Interviewer: One helical glutamate stands out at this site, hydrogen-bonded to a stretch of a nanobody's CDR2 backbone. It belongs to our target, an archaeal MazG nucleotide pyrophosphohydrolase.

The target reads: MRCDLEELQKFVESEYFLKDFNRGVEATALWFVEEVGELAEAIIKGEGLEEEFADVLAWLLSLANLLNVDLCEAFKKKYLERTRRGAPP

The starting nanobody reads: QVQLQESGGGLVQAGGSLRLSCAASGSTSSINIMGWYRQAPGKEREFVAAIGRFGGTGYADSVKGRFTISRDNAKNTVYLQMNSLKPEDTAVYYCAVRTVYSTEFDYWGQGTQVTVSS

The two are predicted to dock like this:
Amino acid sequence: MRCDLEELQKFVESEYFLKDFNRGVEATALWFVEEVGELAEAIIKGEGLEEEFADVLAWLLSLANLLNVDLCEAFKKKYLERTRRGAPP
Amino acid sequence: QVQLQESGGGLVQAGGSLRLSCAASGSTSSINIMGWYRQAPGKEREFVAAIGRFGGTGYADSVKGRFTISRDNAKNTVYLQMNSLKPEDTAVYYCAVRTVYSTEFDYWGQGTQVTVSS
Repeated sequence: MRCDLEELQKFVESEYFLKDFNRGVEATALWFVEEVGELAEAIIKGEGLEEEFADVLAWLLSLANLLNVDLCEAFKKKYLERTRRGAPP
Repeated sequence: QVQLQESGGGLVQAGGSLRLSCAASGSTSSINIMGWYRQAPGKEREFVAAIGRFGGTGYADSVKGRFTISRDNAKNTVYLQMNSLKPEDTAVYYCAVRTVYSTEFDYWGQGTQVTVSS
């Protein structure tokens, strides 16, 4: 598997679709927030950083899949297409 | 507003195959998850299969290995290929979609009858 945003989003859907489907959007959003907290703790402790970044990304990918958001296209439209129009990088 | 139109139901002998189709129209850009449910006489409606927009799938244990769900995003159409059919698969099959505005399936088709004779 290539490590790019589109392929990661497809991978997470293929691996976690049924779990994410059954959990639902709201619970998935709560787990994403919890994982952001785990990342913050990893920063403070200076350990587990790579694992927590990966977990945060995985939850974001799951949430985007549940909400029909193409992350790559969303980022390009927000930051690459609009950077000349004053959108913050 | 999403409208769903099912087709492909009918009568088939045990061991046979059918392919159901469901075309979505209306506000289709909001569709995230498409799926199939079924309801046999005297029973509650039960989950059969669902598919995400990237092709991730989920199946009820009773149909896993025999049924295949697929979708054509360009046509806003979901399919259910049903192989090795059994009399217990007899039911009304309902197409369903979940839009990004809901945490549950929020639009349903009228249903199509599948009857599997022994």

How do they meet?

Designer: Besides that glutamate, Glu13, the target offers the rings of Phe17 and Phe21, and a helix end running into a loop, from Asn65 to Val69. Numbering is sequential along each chain, with no antibody scheme. All structures and binding effects here are predictions, not measurements.

Interviewer: The first trial changes the binder by Thr103Arg. Should I worry about binding?

Designer: No, it is predicted to stay about the same. This CDR3 threonine rests against target Glu26, and arginine adds a salt bridge there. The cost of shedding water may offset the attraction. The start remains the running best.

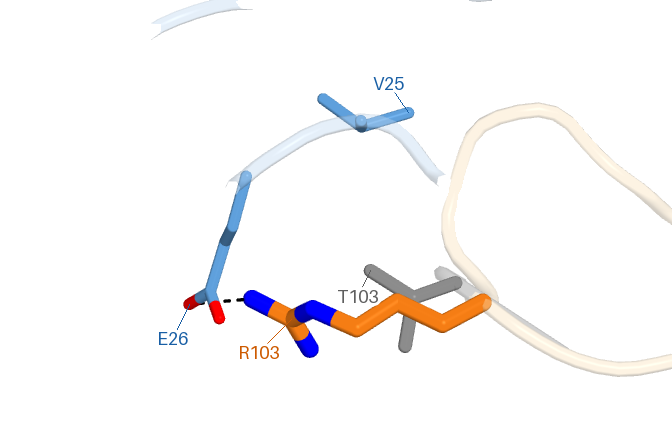
Thr103Arg beside target Val25 and Glu26, with the old side chain gray, the new one orange and target residues blue. In every panel, a dashed line is a polar contact in that particular model; the text follows the consensus of the predictions, so the two can differ.

Interviewer: How is binding affected by Asn32Met?

Designer: Negatively, in the prediction. This CDR1 asparagine hydrogen-bonds to the backbone of target Asn65 and Leu66 and lies against Asn68. Methionine lacks the amide for those bonds, which may be why the variant has no reliable pose.

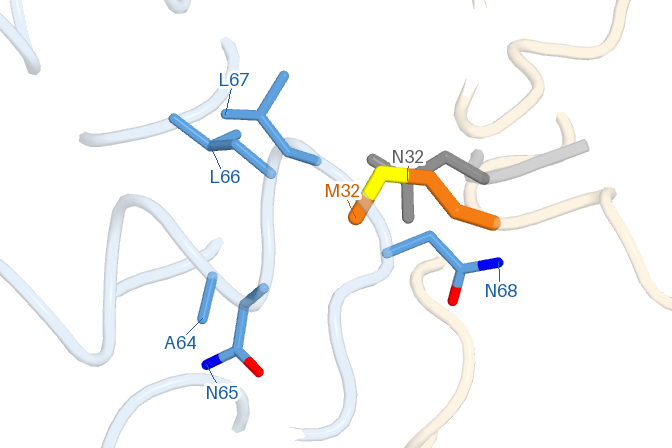
Asn32Met with target residues Ala64 through Asn68.

Interviewer: Does the binder attach better after Asn32Gln+Gly55Ser?

Designer: No, it is expected to attach less well, and its placement is uncertain. Glutamine may overreach the target backbone, while serine may strain the turn that bonds to target Glu13. Either could be responsible.

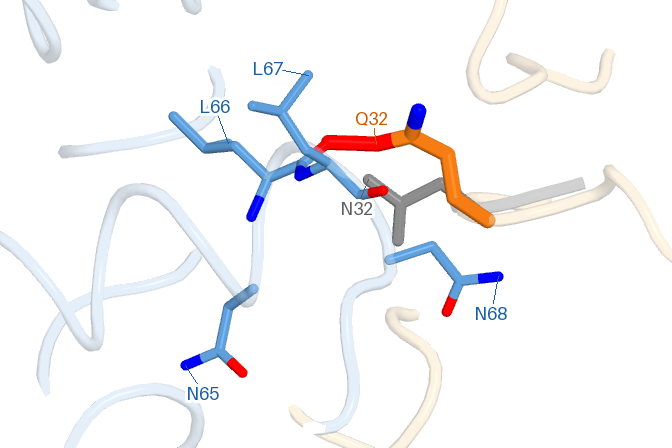
Asn32Gln with target residues Asn65 through Asn68.

Interviewer: Might Asn32Met+Ala50Ser wreck binding?

Designer: Binding is predicted to worsen, with no dependable pose. Serine puts a hydroxyl where alanine meets target Phe17, but the methionine already does harm alone, so serine's effect is unknown.

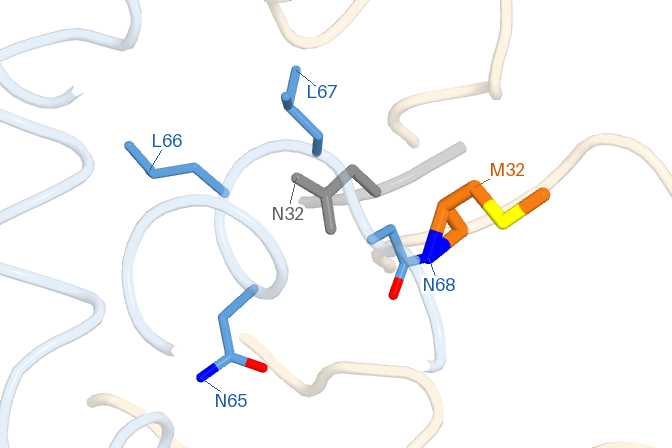
Asn32Met near target Asn65, Leu66, Leu67 and Asn68.

Interviewer: What does Phe105Gly do to binding?

Designer: Very little, as modelled, so it isn't kept. Removing this CDR3 ring loses its contact with target Phe21. Binder Arg98 leaves the target's Leu66 backbone to engage Phe21, and binder Ser102 bonds to target Glu26, which may compensate.

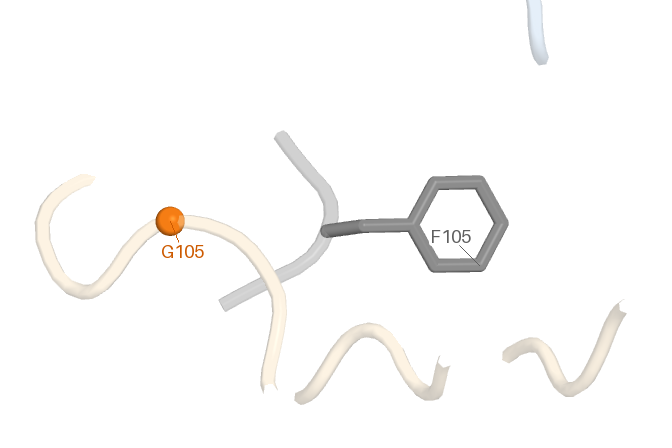
Phe105Gly, with the old binder laid onto the new pose.

Interviewer: Is attachment stronger with Ser29Val+Gly56Phe?

Designer: No, it is predicted to be weaker, and no clear pose emerges. Binder Ser29 only grazes target Asn68, whereas the Gly56 backbone bonds to target Glu13. A ring might crowd that turn, though neither change is isolated.

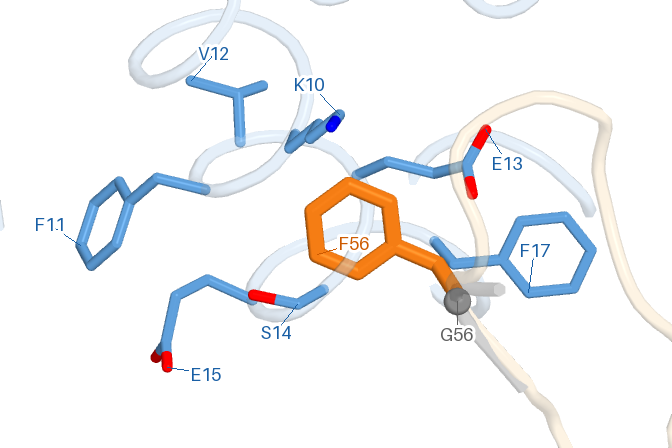
Gly56Phe laid onto the earlier pose, near target Glu13, Ser14 and Phe17.

Interviewer: Should Gly58Asn worry me?

Designer: Yes, computed binding worsens here. This CDR2 glycine only brushes target Phe17 and Leu18, and the variant can't be placed reliably. The contacts don't explain the loss.

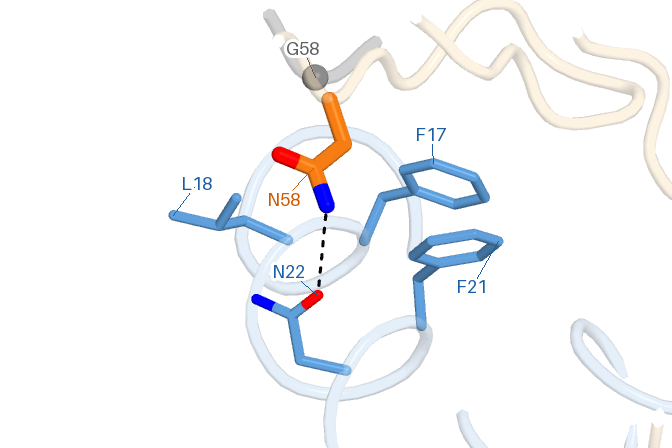
Gly58Asn with target Phe17, Leu18, Phe21 and Asn22.

Interviewer: How does binding respond to Gly56Glu+Gly58Tyr?

Designer: Negatively, by prediction, with the pose unresolved. Glutamate brings a like charge toward target Glu13, and tyrosine adds bulk near target Phe17 and Leu18. Repulsion and crowding are both plausible.

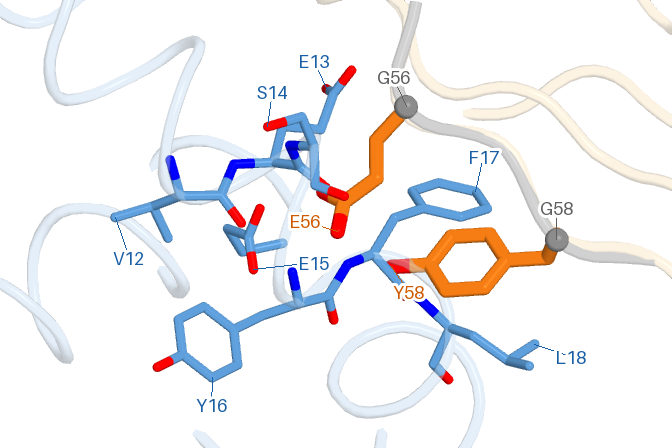
Gly56Glu+Gly58Tyr laid onto the earlier pose, beside target Val12 through Leu18.

Interviewer: Does Ala50Leu+Gly52Asn give a better hold?

Designer: No, the modelled hold is poorer and has no settled geometry. Binder Ala50 sits against target Phe17, and binder Gly52 skims target Glu13 and Phe17. Larger side chains may keep CDR2 from approaching the helix.

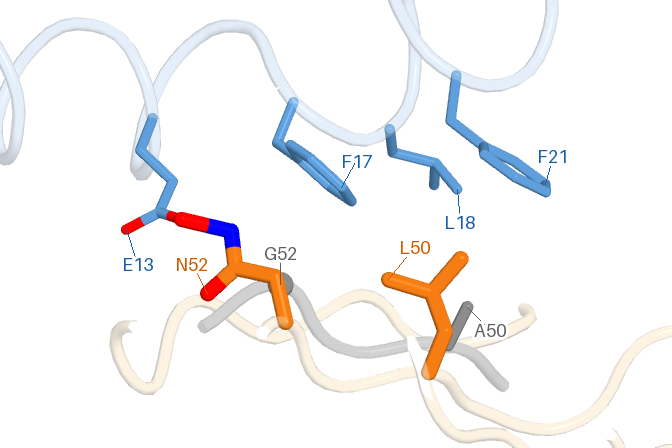
Ala50Leu+Gly52Asn with target Glu13, Phe17, Leu18 and Phe21.

Interviewer: Is Ser30Asp a threat to binding?

Designer: No, it is predicted to leave binding alone. The serine hardly reaches target Asn68, and aspartate finds no steady partner, suggesting a peripheral position. It isn't kept.

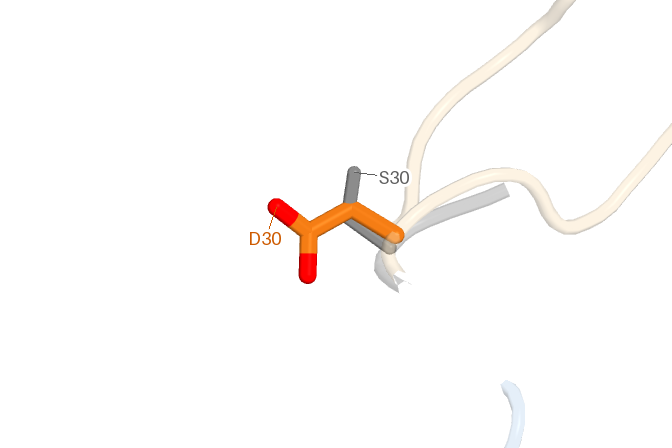
Ser30Asp on the binder.

Interviewer: What is the effect of Asn32Asp?

Designer: Predicted binding falls, with no convincing pose. Aspartate has asparagine's shape but cannot donate side-chain hydrogen bonds to backbone carbonyls. Taken with methionine and glutamine, it suggests the target's helix end wants a donor of just this length.

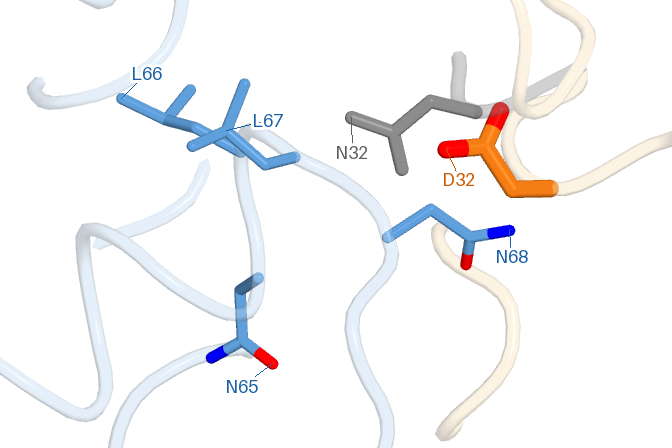
Asn32Asp with target Asn65 through Asn68.

Interviewer: Does the binder attach better after Ile33Tyr+Phe105Ile?

Designer: Yes, it is predicted to, and this replaces the start as the running best. In CDR1, Tyr33 keeps isoleucine's contacts with target Phe17 and Phe21 and also reaches Leu66, while binder Ile105 scarcely meets Phe21. Binder Arg98 trades its bond to the Leu66 backbone for bonding and packing at Phe21, and binder Arg53 loses a bond to target Asn68. Broader aromatic packing may help, but neither change can take sole credit.

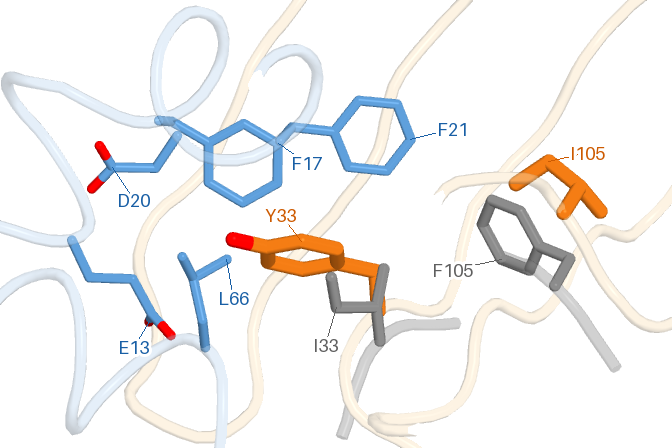
Ile33Tyr+Phe105Ile near target Phe17, Phe21 and Leu66.

Interviewer: On that design, should I fear Ile31Tyr+Thr57Trp?

Designer: Yes, binding is predicted to be far worse, without a trustworthy pose. The binder's Ile31 backbone bonds to target Asn68, and its Thr57 lightly touches target Ser14 and Phe17. Large rings might distort either loop.

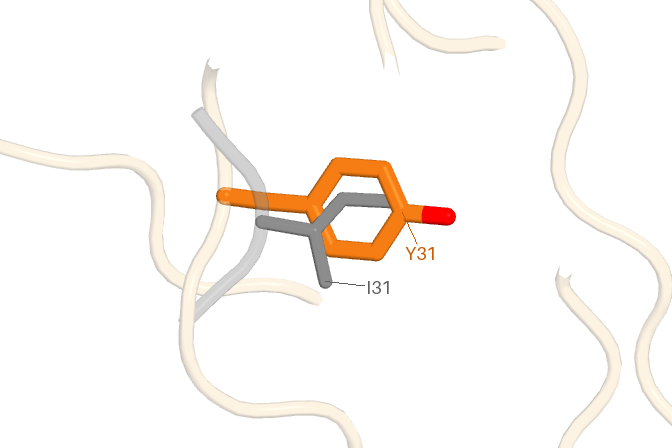
Ile31Tyr on the binder.

Interviewer: How is binding affected by Gly55Arg+Gly56Trp?

Designer: Very negatively, as computed, and the pose becomes doubtful. Both glycines bond to target Glu13 through their backbones. Arginine might seem a natural partner for glutamate, but this turn probably depends on glycine's small size and unusual backbone angles.

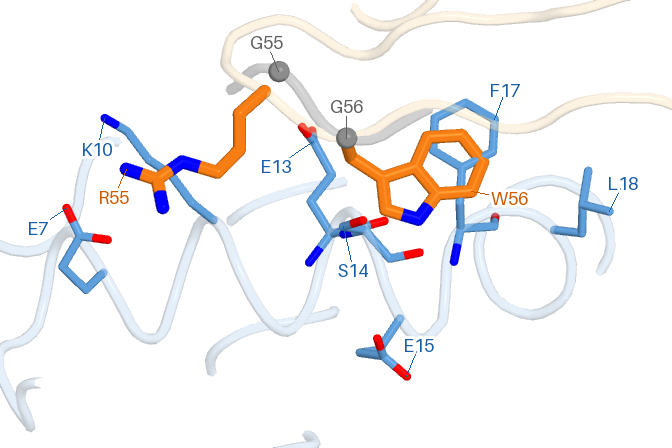
Gly55Arg+Gly56Trp laid onto the earlier pose, near target Lys10, Glu13, Ser14 and Phe17.

Interviewer: Does Gly56Met+Arg98Tyr improve attachment?

Designer: No, expected attachment is far poorer, with no secure placement. Methionine alters the same turn, and tyrosine replaces the CDR3 arginine that lies against target Phe21 and bonds to its backbone. Their effects can't be separated.

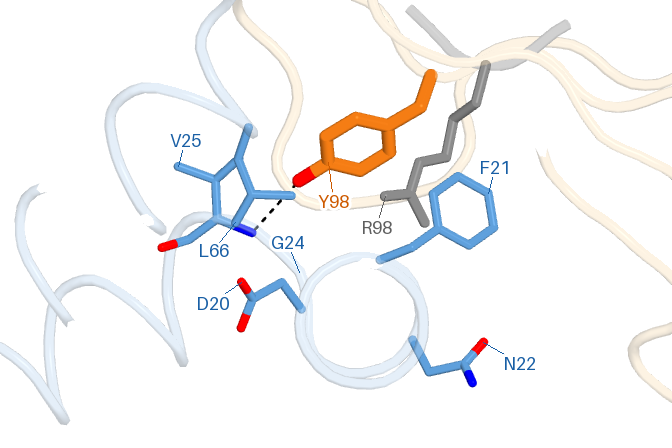
Arg98Tyr near target Asp20, Phe21, Asn22 and Leu66.

Interviewer: Could Gly58Asn+Arg98Lys damage binding?

Designer: No, it is predicted to enhance it, and both changes join the running best. Asn58 now rests on target Leu18, while Lys98 stays against target Phe21 without arginine's hydrogen bond. The binder's Thr57 backbone gains a bond to target Ser14, and its Tyr101 meets target Val25 and Leu67, though its Tyr33 loses Phe21 and Leu66. Gly58Asn alone hurts the starting design, so its effect may depend on its neighbours.

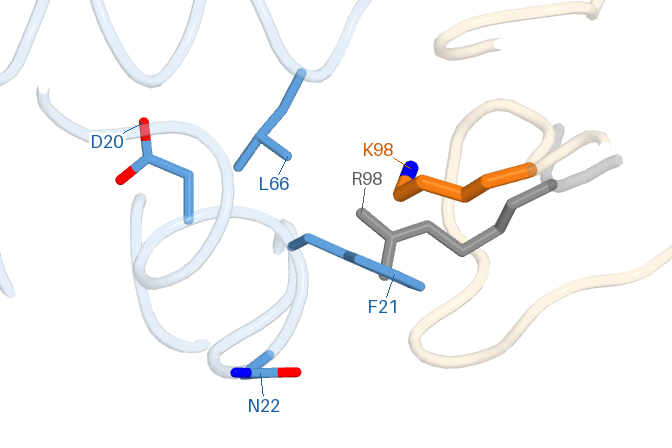
Arg98Lys with target Asp20, Phe21, Asn22 and Leu66.

Interviewer: What does Ile105Trp do to binding?

Designer: It improves predicted binding and is carried forward. Both side chains contact target Phe21, but the broad indole probably covers the ring better. Binder Tyr33 also regains Phe21, while binder Phe54 loses target Gln9. Since glycine is tolerated at 105 in the starting design, the benefit may depend on context.

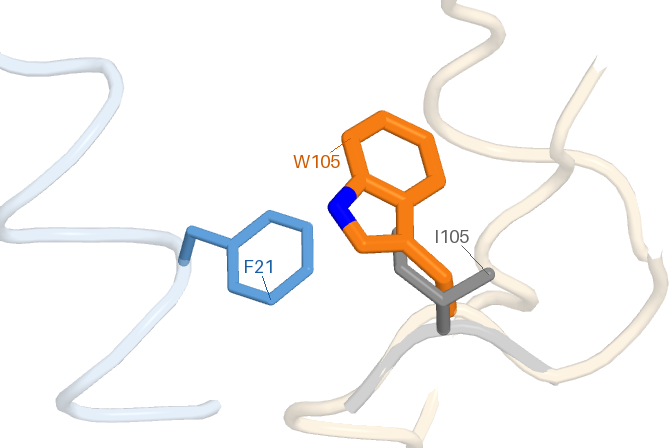
Ile105Trp beside target Phe21.

Interviewer: Is attachment better after Tyr33Ile+Phe54Tyr?

Designer: No, it is predicted to be far worse, with no credible pose. Isoleucine removes the ring facing target Phe17 and Phe21. Binder Phe54 nestles among target Glu13, Asn65, Asn68, Val69 and Asp70, where an added hydroxyl may not fit. Either change could matter.

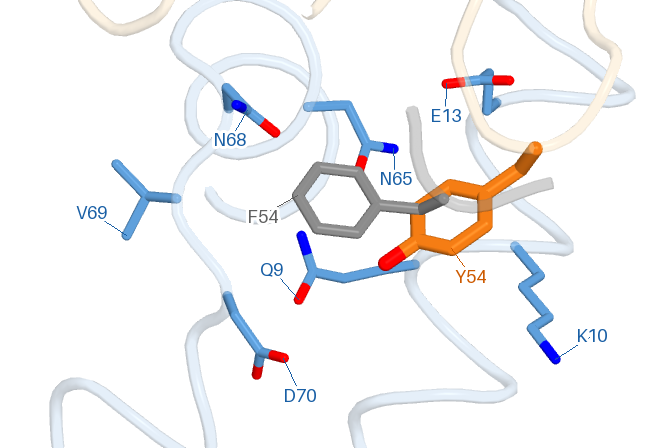
Phe54Tyr near target Glu13, Asn65, Asn68, Val69 and Asp70.

Interviewer: Should I be concerned about Phe54Lys+Thr103His?

Designer: Yes, modelled binding drops sharply. Lys54 forms salt bridges with target Glu6 and Asp70, and His103 bonds to target Glu26. But the ring's packing around target Asn65 and the following loop disappears, binder Asn32 loses target Leu66, and binder Arg53 loses a bond to target Asn68. The new polar contacts, even with extra packing on target Phe17, apparently don't repay those losses.

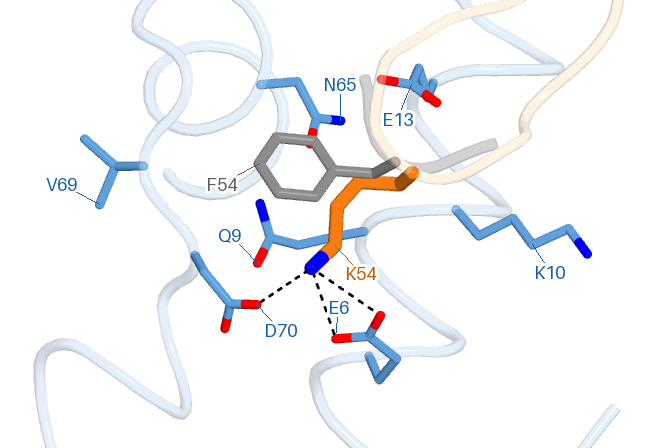
Phe54Lys near target Glu6, Gln9, Lys10, Glu13 and Asp70.

Interviewer: Which design is best overall?

Designer: The one carrying Ile33Tyr+Gly58Asn+Arg98Lys+Phe105Trp, predicted to bind far better than the start, with a confidently modelled interface.

Its sequence is: QVQLQESGGGLVQAGGSLRLSCAASGSTSSINYMGWYRQAPGKEREFVAAIGRFGGTNYADSVKGRFTISRDNAKNTVYLQMNSLKPEDTAVYYCAVKTVYSTEWDYWGQGTQVTVSS

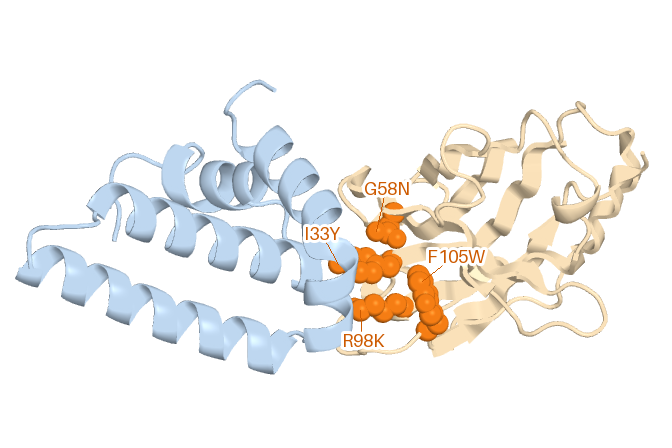
The final complex, with the target pale blue, the binder pale orange and side chains that differ from the start as orange spheres.

Interviewer: So what does this target want from a binder?

Designer: The predictions favor a binder backbone at 53 to 56 cradling target Glu13, with phenylalanine at 54 and glycines at 55 and 56. They favor asparagine at binder position 32 for the target's helix end, and small residues at 50 and 52. Target Phe17 and Phe21 suit aromatic partners, the binder's Tyr33 and Trp105, accompanied by its Asn58 and Lys98, while its Val100 and Tyr101 cover target Leu67.

They argue against replacing binder Asn32 and, on the evidence of paired changes, against adding bulk to the CDR2 turn or trading its ring for a charge. Neither trial that adds a salt bridge improves predicted binding.